# Reading a nanobody interface on the toxin RelE

A phenylalanine sits in a loop of the bacterial addiction module toxin RelE, just past the end of a strand and near hydrophobic helix residues. The site around it offers a binder greasy side chains, backbone hydrogen-bonding groups and charges of both signs. Our binder is a nanobody of 123 residues.

Target sequence: MSYRIAFSRISLSHLQAFTARDQKIIRDALIEQLSYEPTVPTRNRKEMRPNLLAVWELRIGEFRVYYDVEEEELIVDIRAIGIKEGNQVRIGGEIVEL

Starting nanobody: EVQLVESGGGLVQPGGSLRLSCAASGFNIRDYVAIGWVRRAPGKGEELVAYYNFILDSTWYADSVKGRFTISADISKNTAYLQMNSLRVEDTAVYYCARDEDGSFRSLKSLYWGQGTLVTVSS

Folding the sequences together gives this model.
């Protein structure tokens, strides 16, 4: 059973701020990595410590995608998309501590 | 002023094919996350059939129609299509076109803008 991938207005704005090339990289990885078993940890999918943003983090090269999963509906909710800069992540122009 | 108009339904024998169209007006289909098809069979609830996600540039199909149905969109005509092949009696339903702002289709009742087109599959 494949999961449907949903964006919020906010997370869509995060995606749209990247270049077209980077958007394609992110889109392809979201489909590949989150359509099946999005809550099975891998080297690229990790459950996060409790926070106000999301339960899960997906790593795509320098990009970081924060998402929640609605298991009964088979929906992956994309909460934020950022880029790693050193030891920090920039989301929507802001450095975020997670 | 926002409208979705479905067409292409009809009576067809099992194993036959139909192509449904969903003509949109009052908005551009590419400005929403997804456009797709929901069906309601007699005496049954709503079933999400297929959708095209404009953000992911991808398609999604219910398991019941995979390999038989193909969704497409023509942005220049502001129209979505559902090609239905190898039709079965259980595909009999009213087919509705729907748009979705986040690509989840989690609240199917609030998504309907079209009037539906009836597909009857029987011998």
């Amino acid at each position: 059973m494949s999961y449907r991938i949903a964006f919020s207005r906010i997370s869509l704005s995060h995606l749209q701020a990247f270049t077209a090339r980077d958007q394609k990289i992110i889109r392809d990885a979201l489909i590949e990595q989150l359509s099946y078993e999005p809550t099975v940890p891998t080297r690229n999918r990790k459950e996060m410590r409790p926070n106000l943003l999301a339960v899960w983090e997906l790593r795509i090269g320098e990009f970081r995608v924060y998402y929640d999963v609605e298991e009964e509906e088979l929906i992956v909710d994309i909460r934020a998309i950022g880029i790693k800069e050193g030891n920090q992540v920039r989301i929507g122009g802001e450095i975020v501590e997670l | 002023e926002v409208q979705l108009v479905e067409s292409g339904g009809g009576l067809v024998q099992p194993g036959g094919s139909l192509r449904l169209s969903c003509a949109a007006s009052g908005f551009n289909i590419r400005d929403y996350v997804a456009i797709g098809w929901v069906r309601r069979a007699p005496g049954k609830g709503e079933e999400l059939v297929a959708y095209y996600n404009f953000i992911l540039d991808s398609t999604w199909y219910a398991d019941s129609v995979k390999g038989r149905f193909t969704i497409s969109a023509d942005i220049s005509k502001n129209t979505a299509y559902l090609q239905m092949n190898s039709l079965r009696v259980e595909d009999t339903a009213v087919y509705y076109c729907a748009r979705d702002e986040d690509g989840s289709f989690r609240s199917l009742k609030s998504l309907y803008w079209g009037q539906g087109t009836l597909v009857t599959v029987s011998s």

Nothing here is measured at the bench: all structures and effects on binding are computed. Residues are numbered sequentially along each chain, without an antibody numbering scheme. Each design is built from and compared with the best so far, called the working design.

## Design 1

With tyrosine 51 to asparagine and leucine 56 to arginine, both in CDR2, the binder is predicted to bind far less tightly. Originally, Tyr51 rests against the target's Arg4, while Leu56 nestles among the target's Ile5, Phe7, Arg27 and Ile31. The variant has no reliable pose. A positive charge in that largely hydrophobic patch is a plausible culprit, but the two changes cannot be separated.

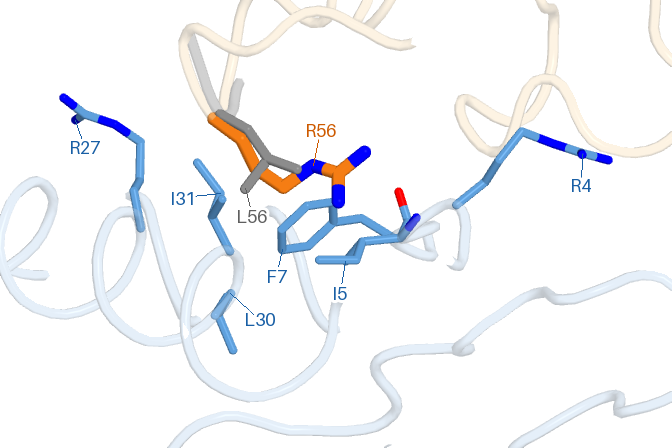
Leucine 56 to arginine, laid onto the earlier pose, with the old side chain gray, the new one orange and target residues including Ile5, Phe7 and Arg27 blue. In every panel, a dashed line is a polar contact in that particular model; some don't hold up in repeat predictions, and the text doesn't count them.

## Design 2

Leucine 56 to tyrosine is likely a large setback for predicted binding. Leucine's contacts around the target's Phe7 and Ile31 give way to a complex that cannot be placed with confidence. Tyrosine is uncharged, so its broad, rigid ring or its hydroxyl may be what fits poorly.

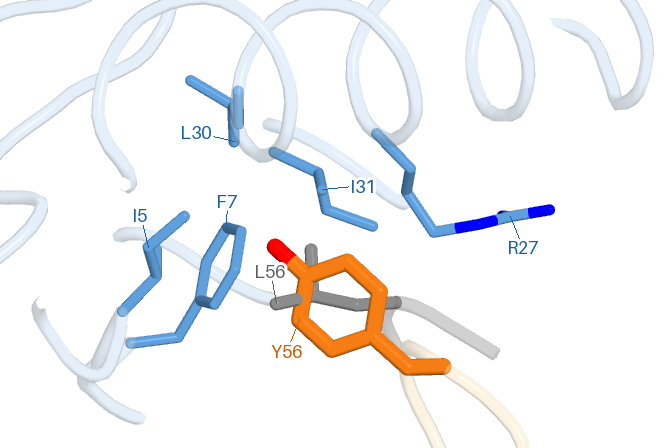
Leucine 56 to tyrosine, among the target's Ile5, Phe7, Arg27, Leu30 and Ile31.

## Design 3

With arginine 30 to serine and aspartate 102 to glutamate, predicted affinity comes out ahead of the working design. Position 30, in CDR1, makes no lasting target contact in either form. In CDR3, position 102 keeps its backbone-to-backbone hydrogen bond with the target's Phe7, while packing against the target's Ala6 passes to the binder's Ser104.

Glutamate keeps the charge and adds a methylene, perhaps letting the loop settle differently, but neither change can claim the gain alone. Both are carried forward.

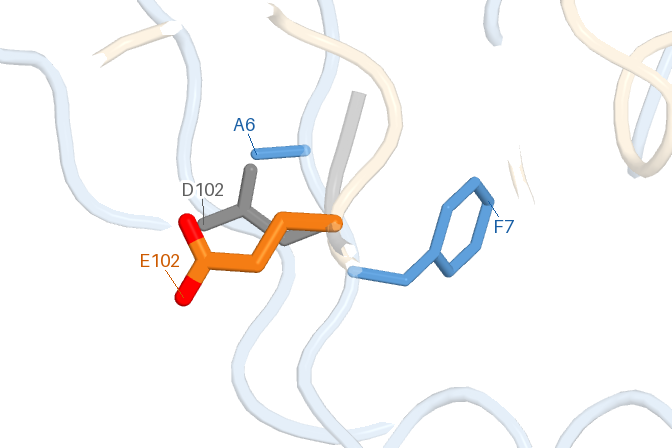
Aspartate 102 to glutamate, beside the target's Ala6 and Phe7.

## Design 4

Isoleucine 55 to leucine with phenylalanine 105 to tyrosine: a much worse binder, by prediction. In CDR2, Leu55 keeps isoleucine's contacts with the target's Phe7 and Leu12 and adds Leu15. In CDR3, either ring at 105 only grazes the target's Arg4. These contacts do not explain the loss, and either change could be responsible.

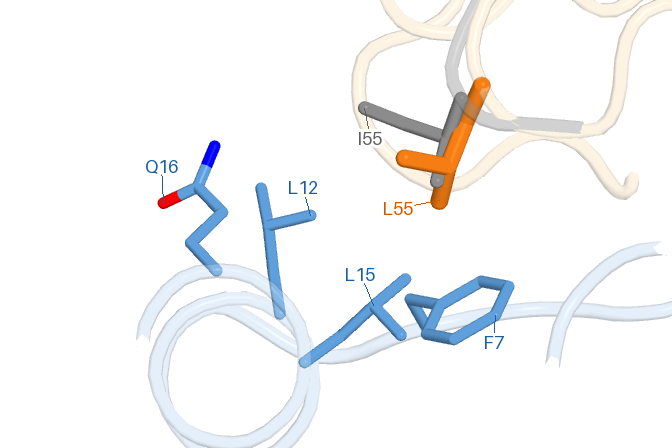
Isoleucine 55 to leucine, near the target's Phe7, Leu12, Leu15 and Gln16.

## Design 5

Asparagine 53 to histidine pushes predicted binding upward. This CDR2 asparagine only brushes the target's Ile5, whereas histidine hydrogen-bonds to that residue's backbone and lies against the target's Phe7. An imidazole ring combines polar nitrogens with a flat face, which probably suits a spot where backbone lies beside an aromatic side chain. His53 joins the working design.

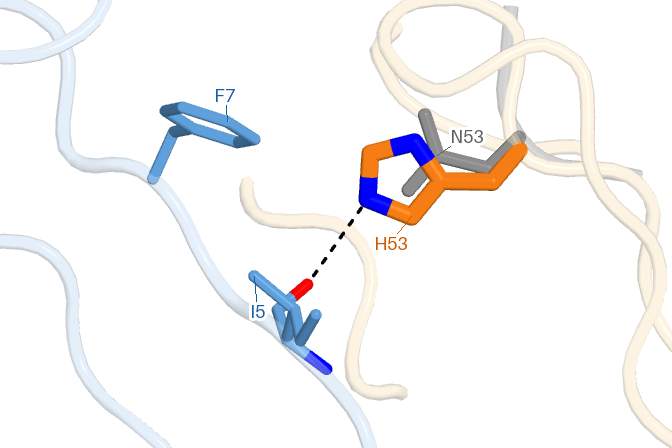
Asparagine 53 to histidine, with the target's Ile5 and Phe7.

## Design 6

With isoleucine 55 to glutamine, the modelled binder appears to hold the target far less tightly. Position 55 still touches the target's Leu12 but loses Phe7, and the binder's framework residue Leu48 parts from the target's Arg4. A polar amide is probably a poor substitute for branched hydrocarbon against this greasy surface.

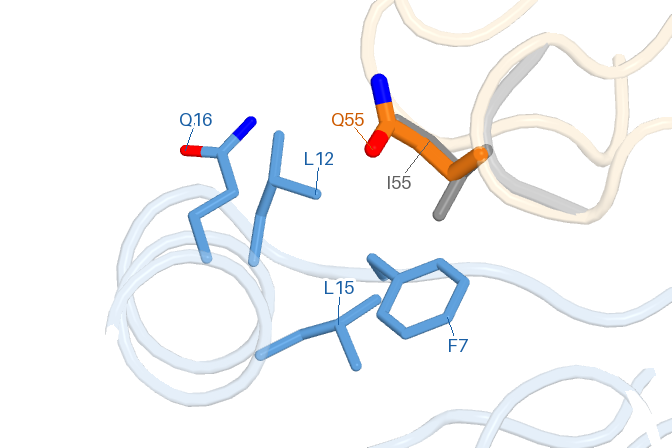
Isoleucine 55 to glutamine, near the target's Phe7, Leu12, Leu15 and Gln16.

## Design 7

Glycine 103 to tyrosine with serine 104 to asparagine is predicted to be a major setback. In the working design's CDR3, Gly103 skims the target's Ile5, while Ser104 makes a backbone hydrogen bond to the target's Arg4 and touches its Ile75. No dependable pose emerges for the variant. Both replacements are larger, so either might crowd the loop against the target's strand.

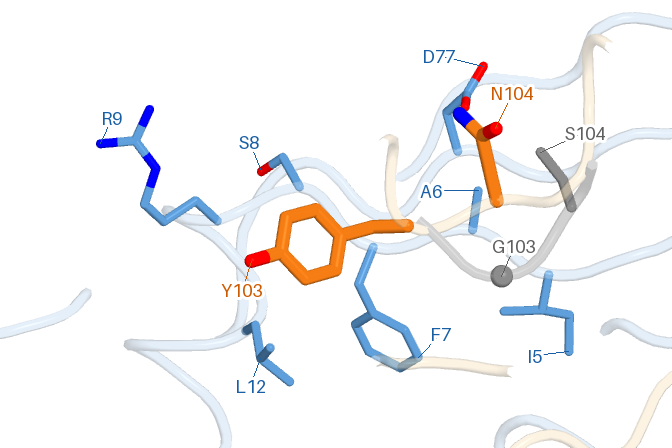
Glycine 103 to tyrosine and serine 104 to asparagine, laid onto the earlier pose near the target's Ile5, Ala6, Phe7 and Asp77.

## Design 8

The computed affinity of the serine 107 to aspartate variant, set against the working design, comes out ahead. Neither residue at this CDR3 position touches the target consistently, so the contacts leave the gain unexplained. An effect on loop shape or longer-range electrostatics is possible. Asp107 is carried forward.

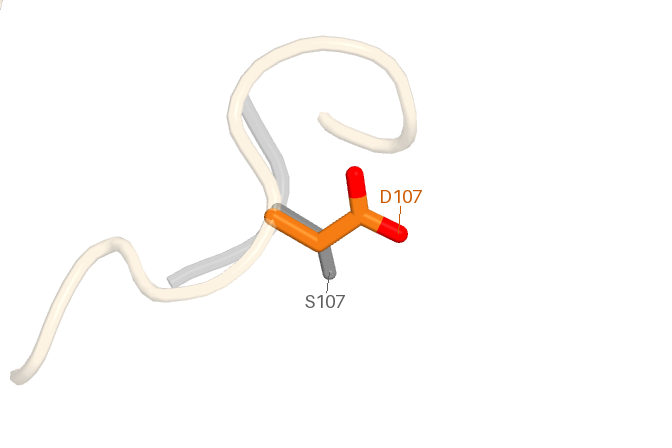
Serine 107 to aspartate, with no target residue close enough to draw.

## Design 9

Leucine 56 to lysine: a far worse binder in the prediction. In the working design, Leu56 touches the target's Leu30 as well as Ile5, Phe7, Arg27 and Ile31. With lysine, the binder's placement becomes uncertain. Burying a charge is costly, and since neutral tyrosine also fares badly, the patch seems to need both leucine's shape and its nonpolar character.

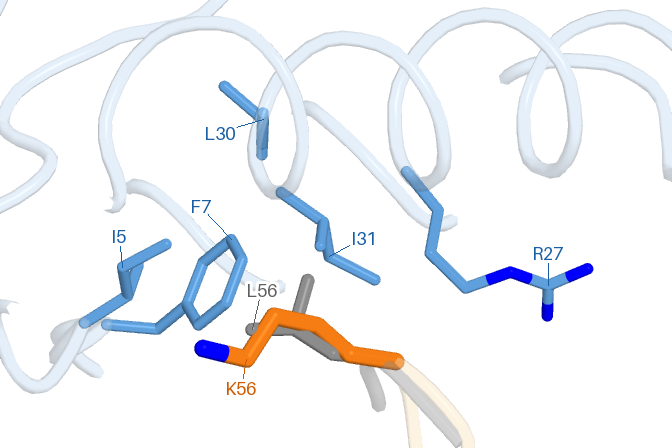
Leucine 56 to lysine, laid onto the earlier pose among the target's Ile5, Phe7, Arg27, Leu30 and Ile31.

## Design 10

Basically, arginine 106 to tryptophan pushes predicted binding sharply downward. This CDR3 arginine leans on the target's Ile75 and forms a salt bridge with its Asp77. Tryptophan keeps the packing but cannot pair charges. The binder's Glu102 also ceases to sit near the like-charged Asp77, but the lost salt bridge apparently outweighs any relief.

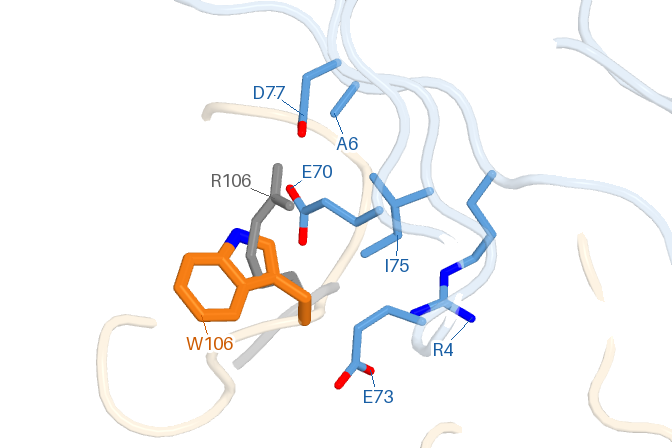
Arginine 106 to tryptophan, with target residues including Glu70, Glu73, Ile75 and Asp77.

## Design 11

With glycine 103 to leucine, the binder is expected to bind much less tightly. Glycine makes only glancing contact with the target's Ile5, yet replacing it leaves no trustworthy pose. There may be no room for a large side chain, or the loop may need backbone angles that glycine adopts most easily. A light contact need not mark a free position.

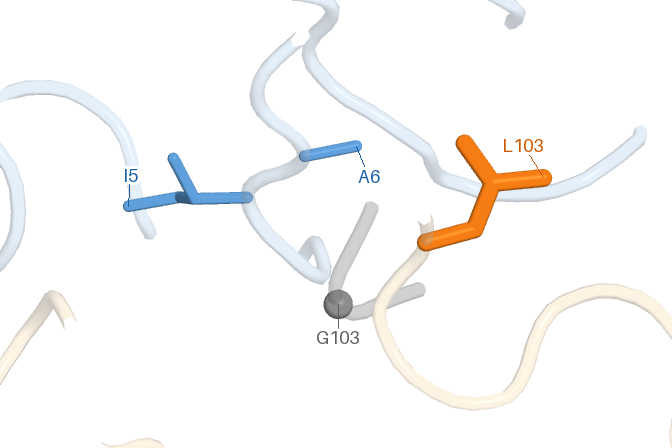
Glycine 103 to leucine, beside the target's Ile5 and Ala6.

## Design 12

Serine 58 to phenylalanine is likely a serious setback for computed binding. This CDR2 serine hardly reaches the target's Ile31, while the ring packs against it. Elsewhere, the binder's Glu101 gains a salt bridge with the target's Arg9, and the binder's Glu102 is no longer near the target's Asp77. All of this looks favorable, so the contacts do not account for the result.

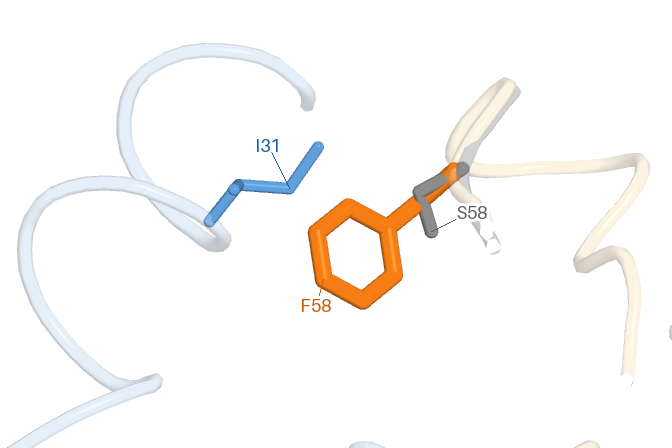
Serine 58 to phenylalanine, next to the target's Ile31.

## Design 13

With isoleucine 55 to phenylalanine and serine 104 to glutamine, predicted affinity comes out far behind. Phe55 keeps the target's Phe7 but trades Leu12 for Leu15, Gln23 and Arg27, with a backbone hydrogen bond to the last. Gln104 touches the target's Ala6, giving up serine's contacts with Arg4 and Ile75.

The binder's His53 also loses its hydrogen bond, and its Leu48 and Tyr51 stop packing against the target's Arg4, although Tyr51 now hydrogen-bonds there. Extra bulk at either changed position may shift the whole interface.

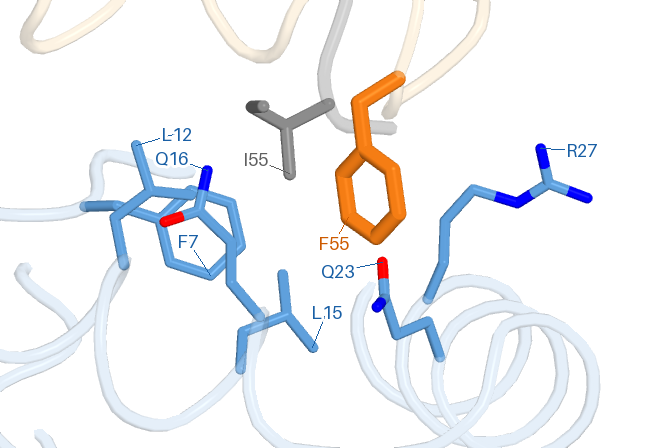
Isoleucine 55 to phenylalanine, with target residues including Phe7, Leu12, Leu15, Gln23 and Arg27.

## Design 14

Histidine 53 to threonine: a much weaker predicted binder. The hydrogen bond to the target's Ile5 and the packing against its Phe7 both disappear. The binder's Ile55 gains the target's Leu15, but Leu48 and Leu56 lose the target's Arg4 and Leu30, respectively. Like asparagine, threonine probably lacks the reach and ring surface this spot favors.

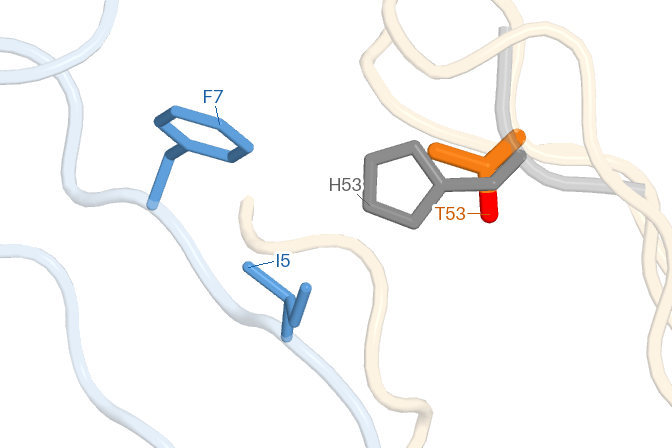
Histidine 53 to threonine, beside the target's Ile5 and Phe7.

## Design 15

Serine 58 to isoleucine with glycine 103 to tyrosine pushes modelled binding steeply downward. The original residues lightly touch the target's Ile31 and Ile5, respectively, and the variant finds no convincing placement. Blame cannot be assigned, although the result agrees with the single changes that enlarge each position.

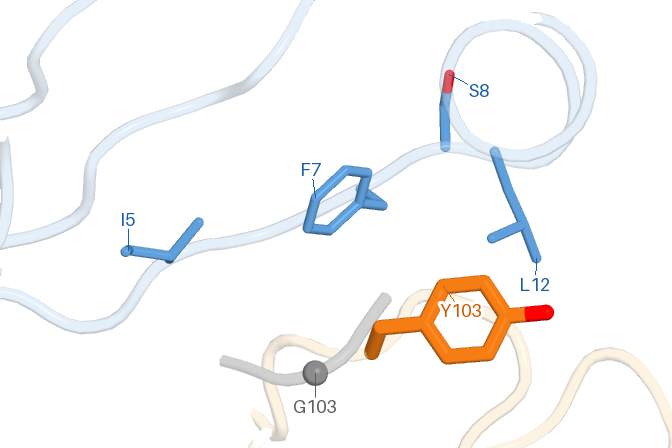
Glycine 103 to tyrosine, near the target's Ile5, Phe7, Ser8 and Leu12.

## Design 16

With tyrosine 51 to phenylalanine, the binder is predicted to bind about as tightly. Both rings rest against the target's Arg4, suggesting that the hydroxyl contributes little. The working design keeps Tyr51.

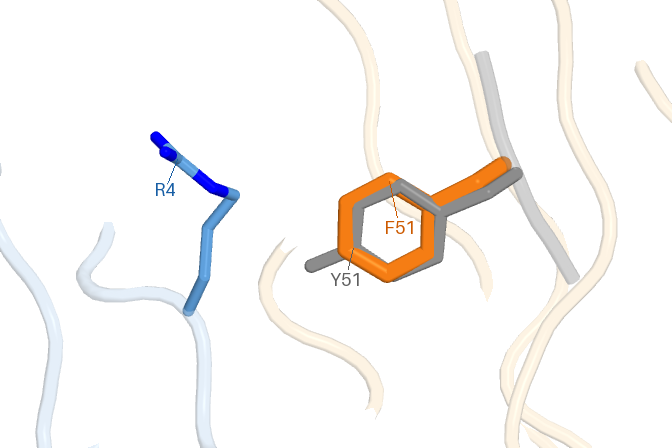
Tyrosine 51 to phenylalanine, beside the target's Arg4.

## Design 17

Serine 104 to alanine with arginine 106 to proline is predicted to be a large setback. The original pair engages the target's Arg4, Ile75 and Asp77, whereas the variant's pose is too uncertain to read. Proline removes the positive charge and constrains the backbone, and alanine removes a hydroxyl, so either could contribute.

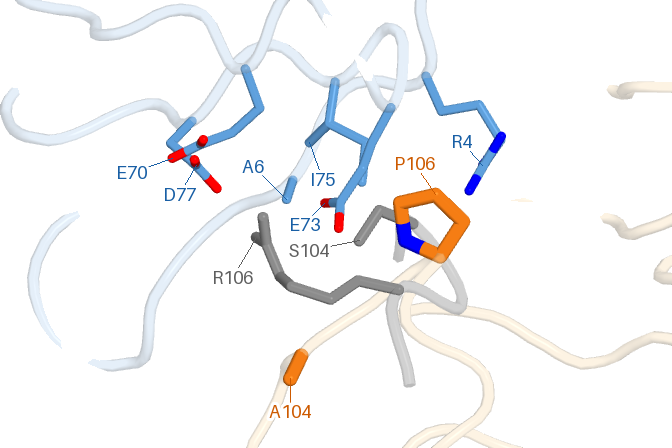
Serine 104 to alanine and arginine 106 to proline, laid onto the earlier pose near the target's Arg4, Ala6, Ile75 and Asp77.

## What this target wants

The best of the series is Design 8, predicted to bind far better than the start. It carries arginine 30 to serine, asparagine 53 to histidine, aspartate 102 to glutamate and serine 107 to aspartate, and its interface is modelled with confidence.

Final nanobody: EVQLVESGGGLVQPGGSLRLSCAASGFNISDYVAIGWVRRAPGKGEELVAYYHFILDSTWYADSVKGRFTISADISKNTAYLQMNSLRVEDTAVYYCARDEEGSFRDLKSLYWGQGTLVTVSS

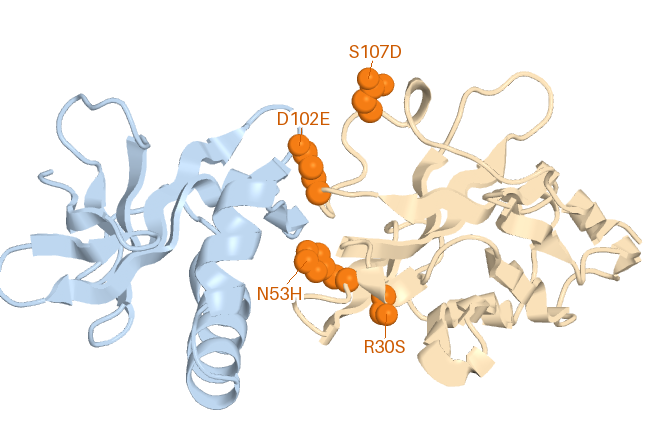
The whole final complex, with the target pale blue, the binder pale orange and side chains that differ from the start as orange spheres.

In CDR2, the predictions favor branched hydrophobic side chains around the target's Phe7: isoleucine at 55, reaching the target's Leu12, and leucine at 56, between its Ile5 and the helix bearing Ile31. Histidine at 53 adds ring packing and a hydrogen bond to the target's backbone. The binder's Leu48, Tyr51 and Trp60 lie against the target's Arg4, with phenylalanine serving about equally at 51.

In CDR3, they favor backbone hydrogen bonds from Glu102 and Ser104, glycine between them, and arginine at 106 to pair with the target's Asp77. Aspartate is preferred over serine at 107, for reasons the contacts do not reveal.

The predictions argue against a positive charge or tyrosine at binder position 56, glutamine at 55, threonine at 53, bulk at 58 or 103, and loss of the charge at 106. They also warn against judging a change by added contact alone, since several variants reach new target residues and still rank far lower.